# Substitutions in an antibody Fv against a gas vesicle protein

The target, a gas vesicle protein from Streptomycetaceae: MESTTPYRVLVGTEDALAAGVAPIGAVRLLAQLPPGWRTVHRAPAAGLLELTGYAPSLAELRAEVTRALADPALRTWRLAEG

The starting Fv: VH: QVQLQESGPGLVKPSETLSLTCTVSGFFISRLILHWVRQAPGKGLEWLGVISGDGTPYYNTPFTSRLTISVDTSKNQFSLKLSSVTAADTAVYYCAREKSLVFDHWGQGTLVTVSS VL: EIVLTQSPDFQSVTPKEKVTITCRASQSVRSYLHWYQQKPDQSPKLLIKHATTLQSGIPSRFSGSGSGTDFTLTINSLEAEDAATYYCQQIRGNKITFGQGTKLEIK

Predicted starting complex, target first:
Amino acid sequence: MESTTPYRVLVGTEDALAAGVAPIGAVRLLAQLPPGWRTVHRAPAAGLLELTGYAPSLAELRAEVTRALADPALRTWRLAEG
Amino acid sequence: QVQLQESGPGLVKPSETLSLTCTVSGFFISRLILHWVRQAPGKGLEWLGVISGDGTPYYNTPFTSRLTISVDTSKNQFSLKLSSVTAADTAVYYCAREKSLVFDHWGQGTLVTVSS
Amino acid sequence: EIVLTQSPDFQSVTPKEKVTITCRASQSVRSYLHWYQQKPDQSPKLLIKHATTLQSGIPSRFSGSGSGTDFTLTINSLEAEDAATYYCQQIRGNKITFGQGTKLEIK
């Protein structure tokens, strides 16, 4: 609740059927994150999801997203290099 | 052990809003991925949409203008509202939990009849 | 949208028979295909997940096979309690669709 610094990560999918402006993969990804983190997402291009999270740090945001993407439900999604 | 229970009025008048709740027990709602599915009498299953416990919804395309799915964490409930109903919206409505892409728990269903 | 077409729509069956139900997808769903059983006046019940994996608690007479576009649910030795409607479901991408259903009845 107290983090005021937004951090951003980019996740992507090469599965054209999973891509979109507000893909269902975003619902699944957000369900895996710590419930106290305020998050915003957008799709800057087909097959990309930009997640903005008010996490304690970028490293913690990336770590939780990496853990979430290990879920088989998200196996077509990958964290972009950063 | 996850349990899901749908509830709401059994009869709704045409042009009004259908409102249902899905009450969750035996699990933290904040980690849930919950779907709404309906089944018209004698017909097959139709997916309506999904929501996570953080309140982020996604709707099946035909319903985007009429459907609202929401969550109330204080009541451990998900809700569905479908506006401007017609007889074609008469169905049994189910909520179902998704885990690893499967709907592994379903509520018992609640029949909603749209009639004057 | 991925359309799932089941065959047959209806089958009258004798106990102990082997029953095969097919589900064909209009485009590949890889292995994102599940099978559900629905008995009269009950909610659907998961039988087979990810095309081939038997759900915990489901009798071993049920099995699933296939990938891509062609999938099969098999009941090796039908029991009377298996009279139900069976649905395939695909969950690839941003839409979830079900087959039209296959109703099995006991002769």

The site centred on a target helix bearing I24, V27, R28 and A31, which faced mainly VH. The preceding stretch, from target D15 to P23, met mainly VL, and a loop around target A73 and R75 touched both chains. Binder residues are marked VH or VL and numbered sequentially along each chain.

All structures and outcomes here were predicted by a model, and none was measured.

## Trial 1: VL R92->Y

In CDR-L3, VL R92 formed a salt bridge with target D15 and rested against L17. The predicted call for tyrosine was that binding fell sharply. It kept the L17 contact and hydrogen-bonded to D15, but a neutral hydroxyl was probably a poor replacement for the charge. VL R30 also came near the like-charged target R75.

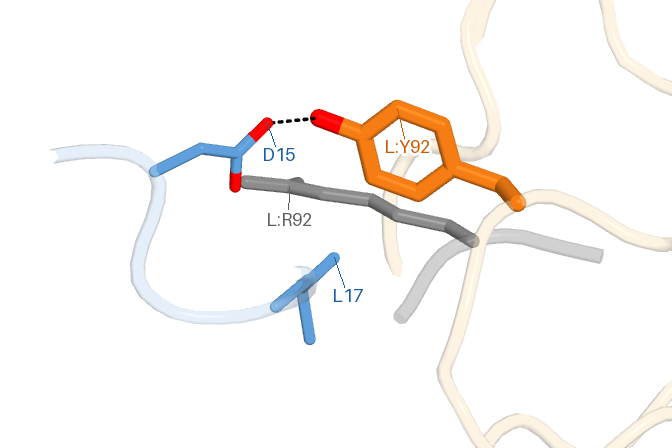
VL R92->Y beside target D15 and L17, with the old side chain gray, the new one orange and target residues blue. The close-ups each come from a single predicted structure, whose polar contacts are dashed; some don't hold up in repeat predictions, and the text doesn't count them.

## Trial 2: VH S100->F and VL I96->L

VH S100 in CDR-H3 grazed target D71, and VL I96 in CDR-L3 grazed target I24. Carrying both substitutions, the binder was expected to attach far less firmly. It could not be placed reliably on the target. Phenylalanine may have crowded the D71 loop, though neither change was tested alone.

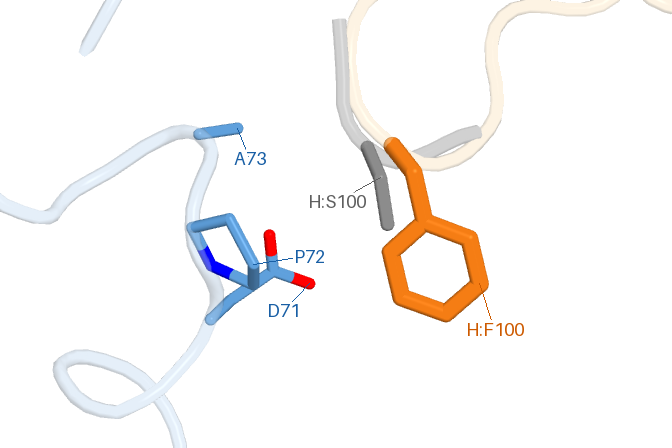
VH S100->F beside target D71, P72 and A73.

## Trial 3: VH S52->N

VH S52 in CDR-H2 lay against target A31. After the substitution, the binder was predicted to hold on more tightly than the parent sequence. Asparagine kept that contact, touched target V27 and hydrogen-bonded to its backbone, while VH T56 also met V27. The longer amide probably reached a partner that serine could not. This variant became the parent sequence.

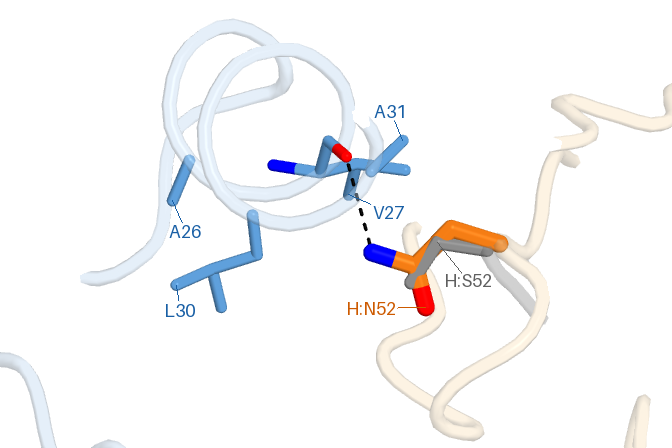
VH S52->N beside target A26, V27, L30 and A31.

## Trial 4: VL N94->Y

VL N94 in CDR-L3 hydrogen-bonded to the backbone of target L17, A18, A19 and I24. With tyrosine, computed binding went far down. Only a contact with target G20 replaced that network, suggesting that the ring could not fit where the compact amide had nestled.

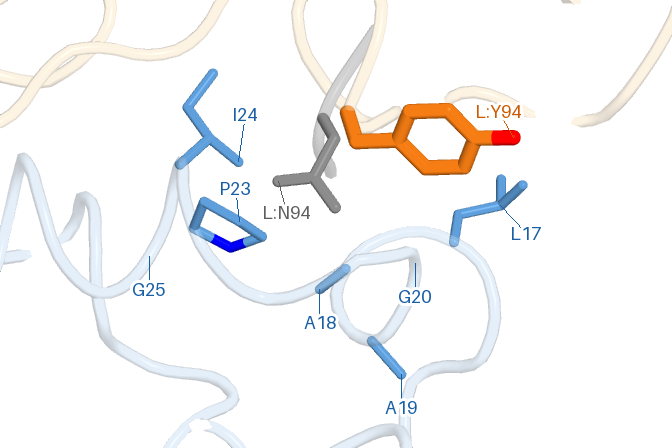
VL N94->Y beside target L17 to G20 and P23 to G25.

## Trial 5: VH E98->W and VL Y32->Q

VH E98 in CDR-H3 formed a salt bridge with target R28, while VL Y32 in CDR-L1 brushed target R75 and T76. With both replaced, the binder was modelled as attaching much less firmly. No dependable binding arrangement emerged. Losing the charge pair was a plausible cause, but the effects could not be separated.

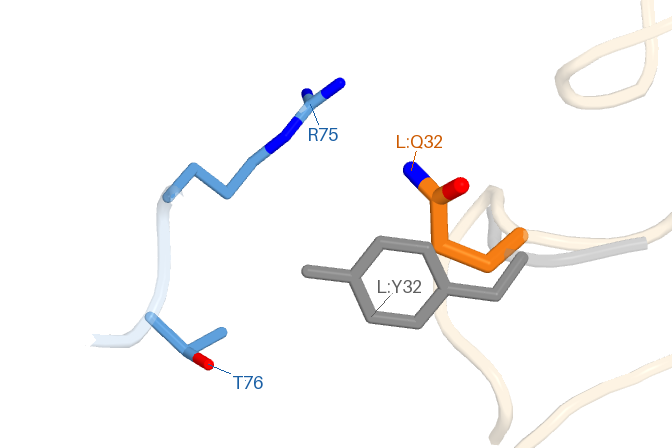
VL Y32->Q, laid onto the earlier design's pose, beside target R75 and T76.

## Trial 6: VH I33->F

VH I33 in CDR-H1 sat against target R28 and A31. After the change to phenylalanine, the predicted hold was far looser than the parent sequence's. The binder's position was uncertain, but the space against the helix may have been too shallow for a ring.

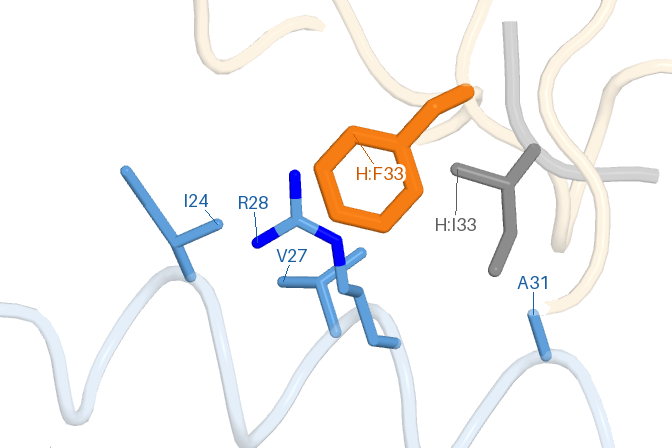
VH I33->F beside target I24, V27, R28 and A31.

## Trial 7: VH V102->P

VH V102 in CDR-H3 had no lasting contact with the target. The prediction for proline was that binding went up. Proline made no lasting contact either, and VH L101 lost its contact with target R28, so the contacts did not explain the gain. Proline may have restrained the loop in a useful shape. It was carried forward into the parent sequence.

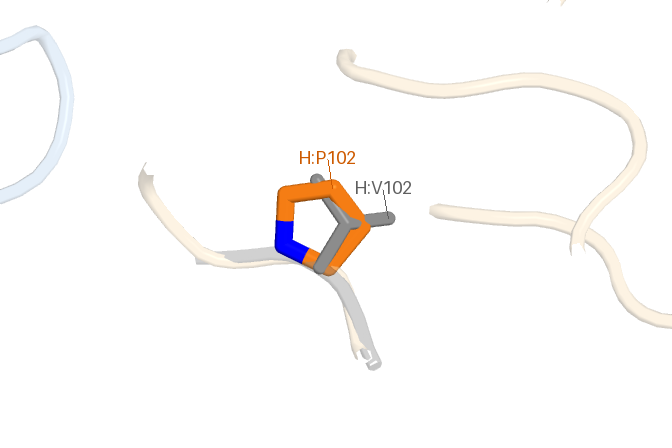
VH V102->P, with no target residue near enough to be drawn.

## Trial 8: VH N52->R

VH N52 touched target V27 and hydrogen-bonded to its backbone. Carrying arginine, the binder was expected to attach far less firmly. Arginine spread across target V27, L30 and A31 without the hydrogen bond, and VH T56 lost contact with V27. As with serine, the missing bond probably mattered.

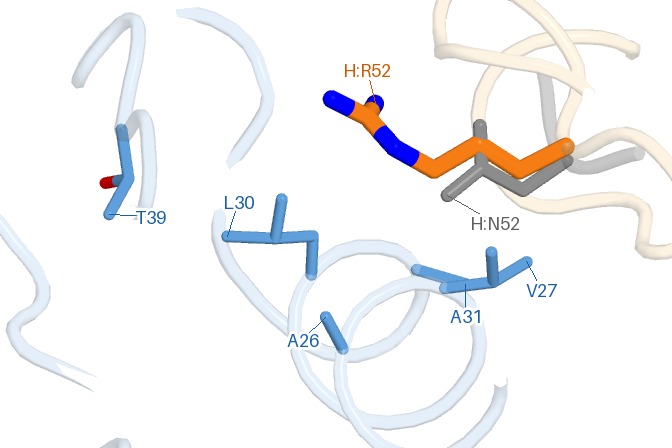
VH N52->R beside target V27, L30, A31 and T39.

## Trial 9: VH S100->N and VL K95->F

VH S100 now hydrogen-bonded to target D71 and touched P72, while VL K95 in CDR-L3 leaned on target L17. After these substitutions, the binder was predicted to hold on more loosely than the parent sequence. The D71 bond and L17 contact survived, but the P72 contact vanished. VH S30 and VH V50 also lost touch with target P35 and I24, respectively, so small packing losses may have added up.

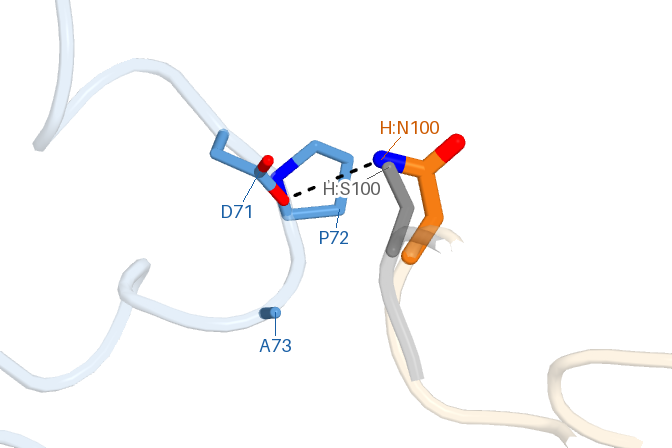
VH S100->N beside target D71, P72 and A73.

## Trial 10: VH E98->Q and VL G93->R

VH E98 paired with target R28, and VL G93 in CDR-L3 skimmed target L17, A18, I24 and R28. The computed call for this pair was a steep drop in binding. No reliable complex formed in the model. Removing an acid and adding a bulky base near R28 could each have hurt.

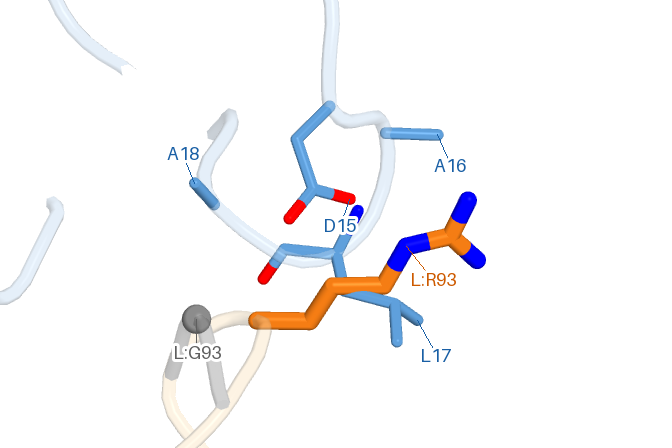
VL G93->R, laid onto the earlier design's pose, beside target D15 to A18.

## Trial 11: VH V50->L

VH V50 in CDR-H2 touched target I24. Carrying leucine, the binder was predicted to attach much less firmly. Leucine still met I24, but VH E98 lost packing against target R28. VH R31 lost its bond to the backbone of target Q32 and replaced VH S30 against target P35. The extra carbon may have nudged neighbouring loops out of place.

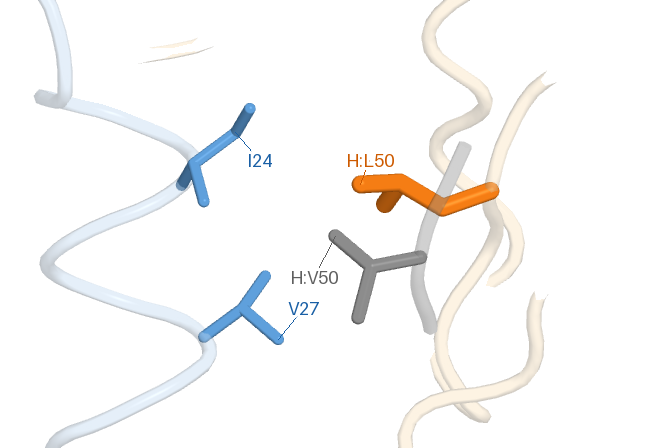
VH V50->L beside target I24 and V27.

## Trial 12: VH Y58->I and VL N94->F

VH Y58 in CDR-H2 covered target P23 and I24, next to the hydrogen bonds of VL N94. After both substitutions, the modelled hold was far looser than the parent sequence's. The new contacts were uncertain. Phenylalanine could not supply the amide's bonds, a likely cause given trial 4, which left isoleucine's effect unknown.

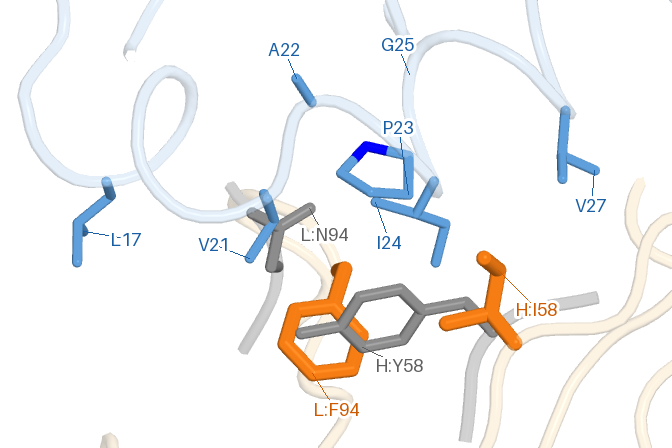
VL N94->F and VH Y58->I beside target L17, A22, P23, I24 and V27.

## Trial 13: VH L101->G and VL I96->T

VH L101 in CDR-H3 rested on target A73, and VL I96 lightly touched target I24 and R28. For this pair, predicted binding was far down. Glycine scarcely reached A73, threonine made no consistent contact, and VL R30 lost its salt bridge to target D15. Although VH V50 gained contact with target V27, reduced hydrophobic bulk and a floppier loop probably outweighed it.

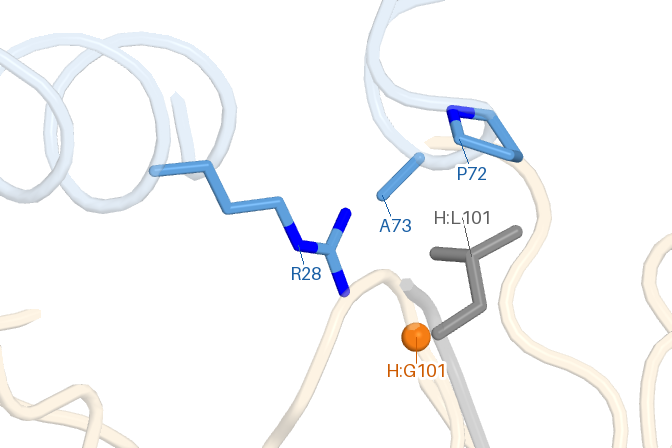
VH L101->G beside target R28, P72 and A73.

## Trial 14: VH S30->V and VL K95->I

VH S30 in CDR-H1 touched target P35, and VL K95 touched target L17. Carrying both substitutions, the binder was expected to attach about as firmly as before. Both contacts persisted, suggesting some tolerance at these positions, although the salt bridge from VL R30 to target D15 disappeared. The parent sequence was kept.

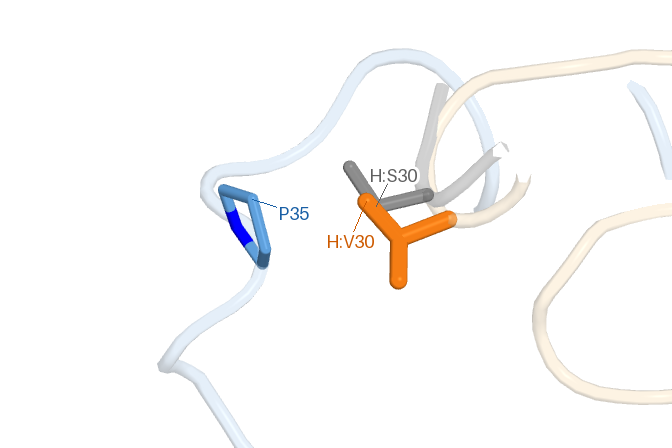
VH S30->V beside target P35.

## Trial 15: VL R92->N and VL G93->M

VL R92 paired with target D15, while VL G93 lay near target L17 and A18. After these substitutions, the binder was predicted to hold on far more loosely than the parent sequence. Asparagine made a backbone hydrogen bond to target R28, and methionine reached target A18, L74 and W77. These gains probably could not repay losing the salt bridge, part of the VL N94 network and the bond from VH S100 to target D71.

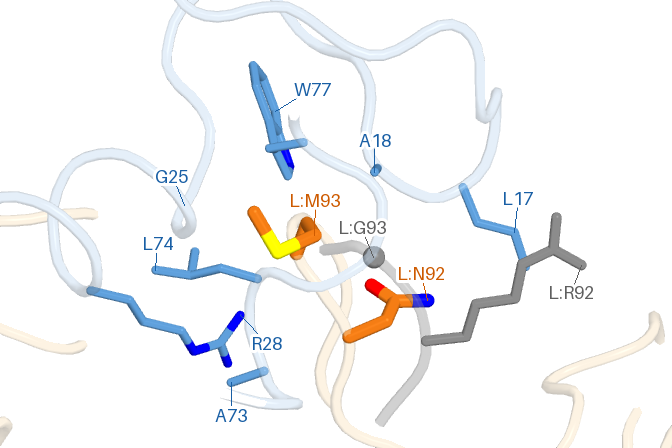
VL G93->M and VL R92->N beside target L17, A18, R28, L74 and W77.

## Trial 16: VH I33->V and VH Y58->H

VH I33 touched target R28 and A31, and VH Y58 touched target P23 and I24. The computed call for the pair was that binding rose. Valine only brushed the helix, while histidine kept the I24 contact and hydrogen-bonded to the backbone of target A22. The new bond, relief of crowding or both may have helped. Both substitutions were kept.

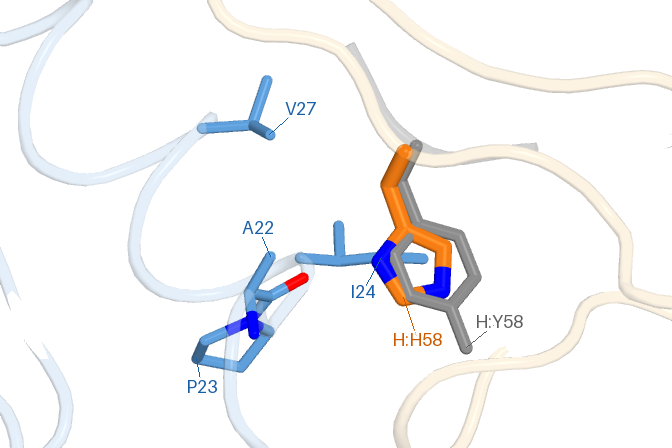
VH Y58->H beside target A22, P23, I24 and V27.

## The resulting design

The best design combined VH I33->V, S52->N, Y58->H and V102->P. It was predicted to bind far better than the starting Fv, with a confidently modelled interface.

Its sequence: VH: QVQLQESGPGLVKPSETLSLTCTVSGFFISRLVLHWVRQAPGKGLEWLGVINGDGTPHYNTPFTSRLTISVDTSKNQFSLKLSSVTAADTAVYYCAREKSLPFDHWGQGTLVTVSS VL: EIVLTQSPDFQSVTPKEKVTITCRASQSVRSYLHWYQQKPDQSPKLLIKHATTLQSGIPSRFSGSGSGTDFTLTINSLEAEDAATYYCQQIRGNKITFGQGTKLEIK

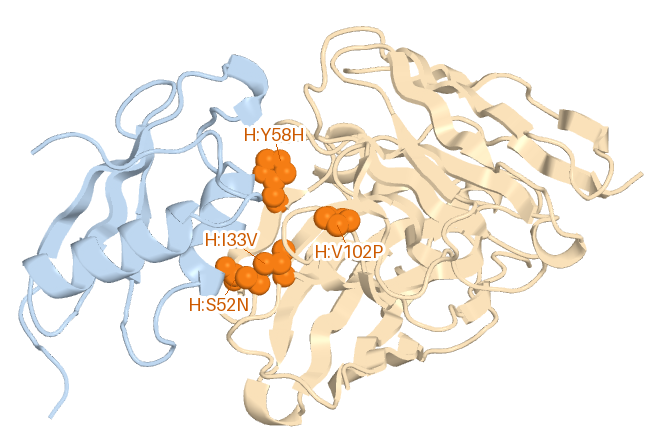
The final complex, with the target pale blue, the binder pale orange and side chains that differ from the start as orange spheres.

## What this target wants from a binder

The predictions favored compact polar side chains that reached the target's backbone: asparagine at VL 94 and VH 52, and histidine at VH 58, tested only alongside valine at VH 33. They also favored complementary charges, with VL R92 facing target D15 and probably VH E98 facing target R28.

Modest hydrophobic side chains suited VH 33 and VH 50, with the latter joining VH W47 against target I24. In CDR-H3, the preferred combination was serine at VH 100 by target D71, leucine at VH 101 by target A73, and proline at VH 102.

The predictions argued against oversized residues at VH 33, 50 and 52, aromatic rings at VL 94, and removing either charge pair. Bulk at VL 93 or VH 100 also looked risky, though it was tested only in paired substitutions.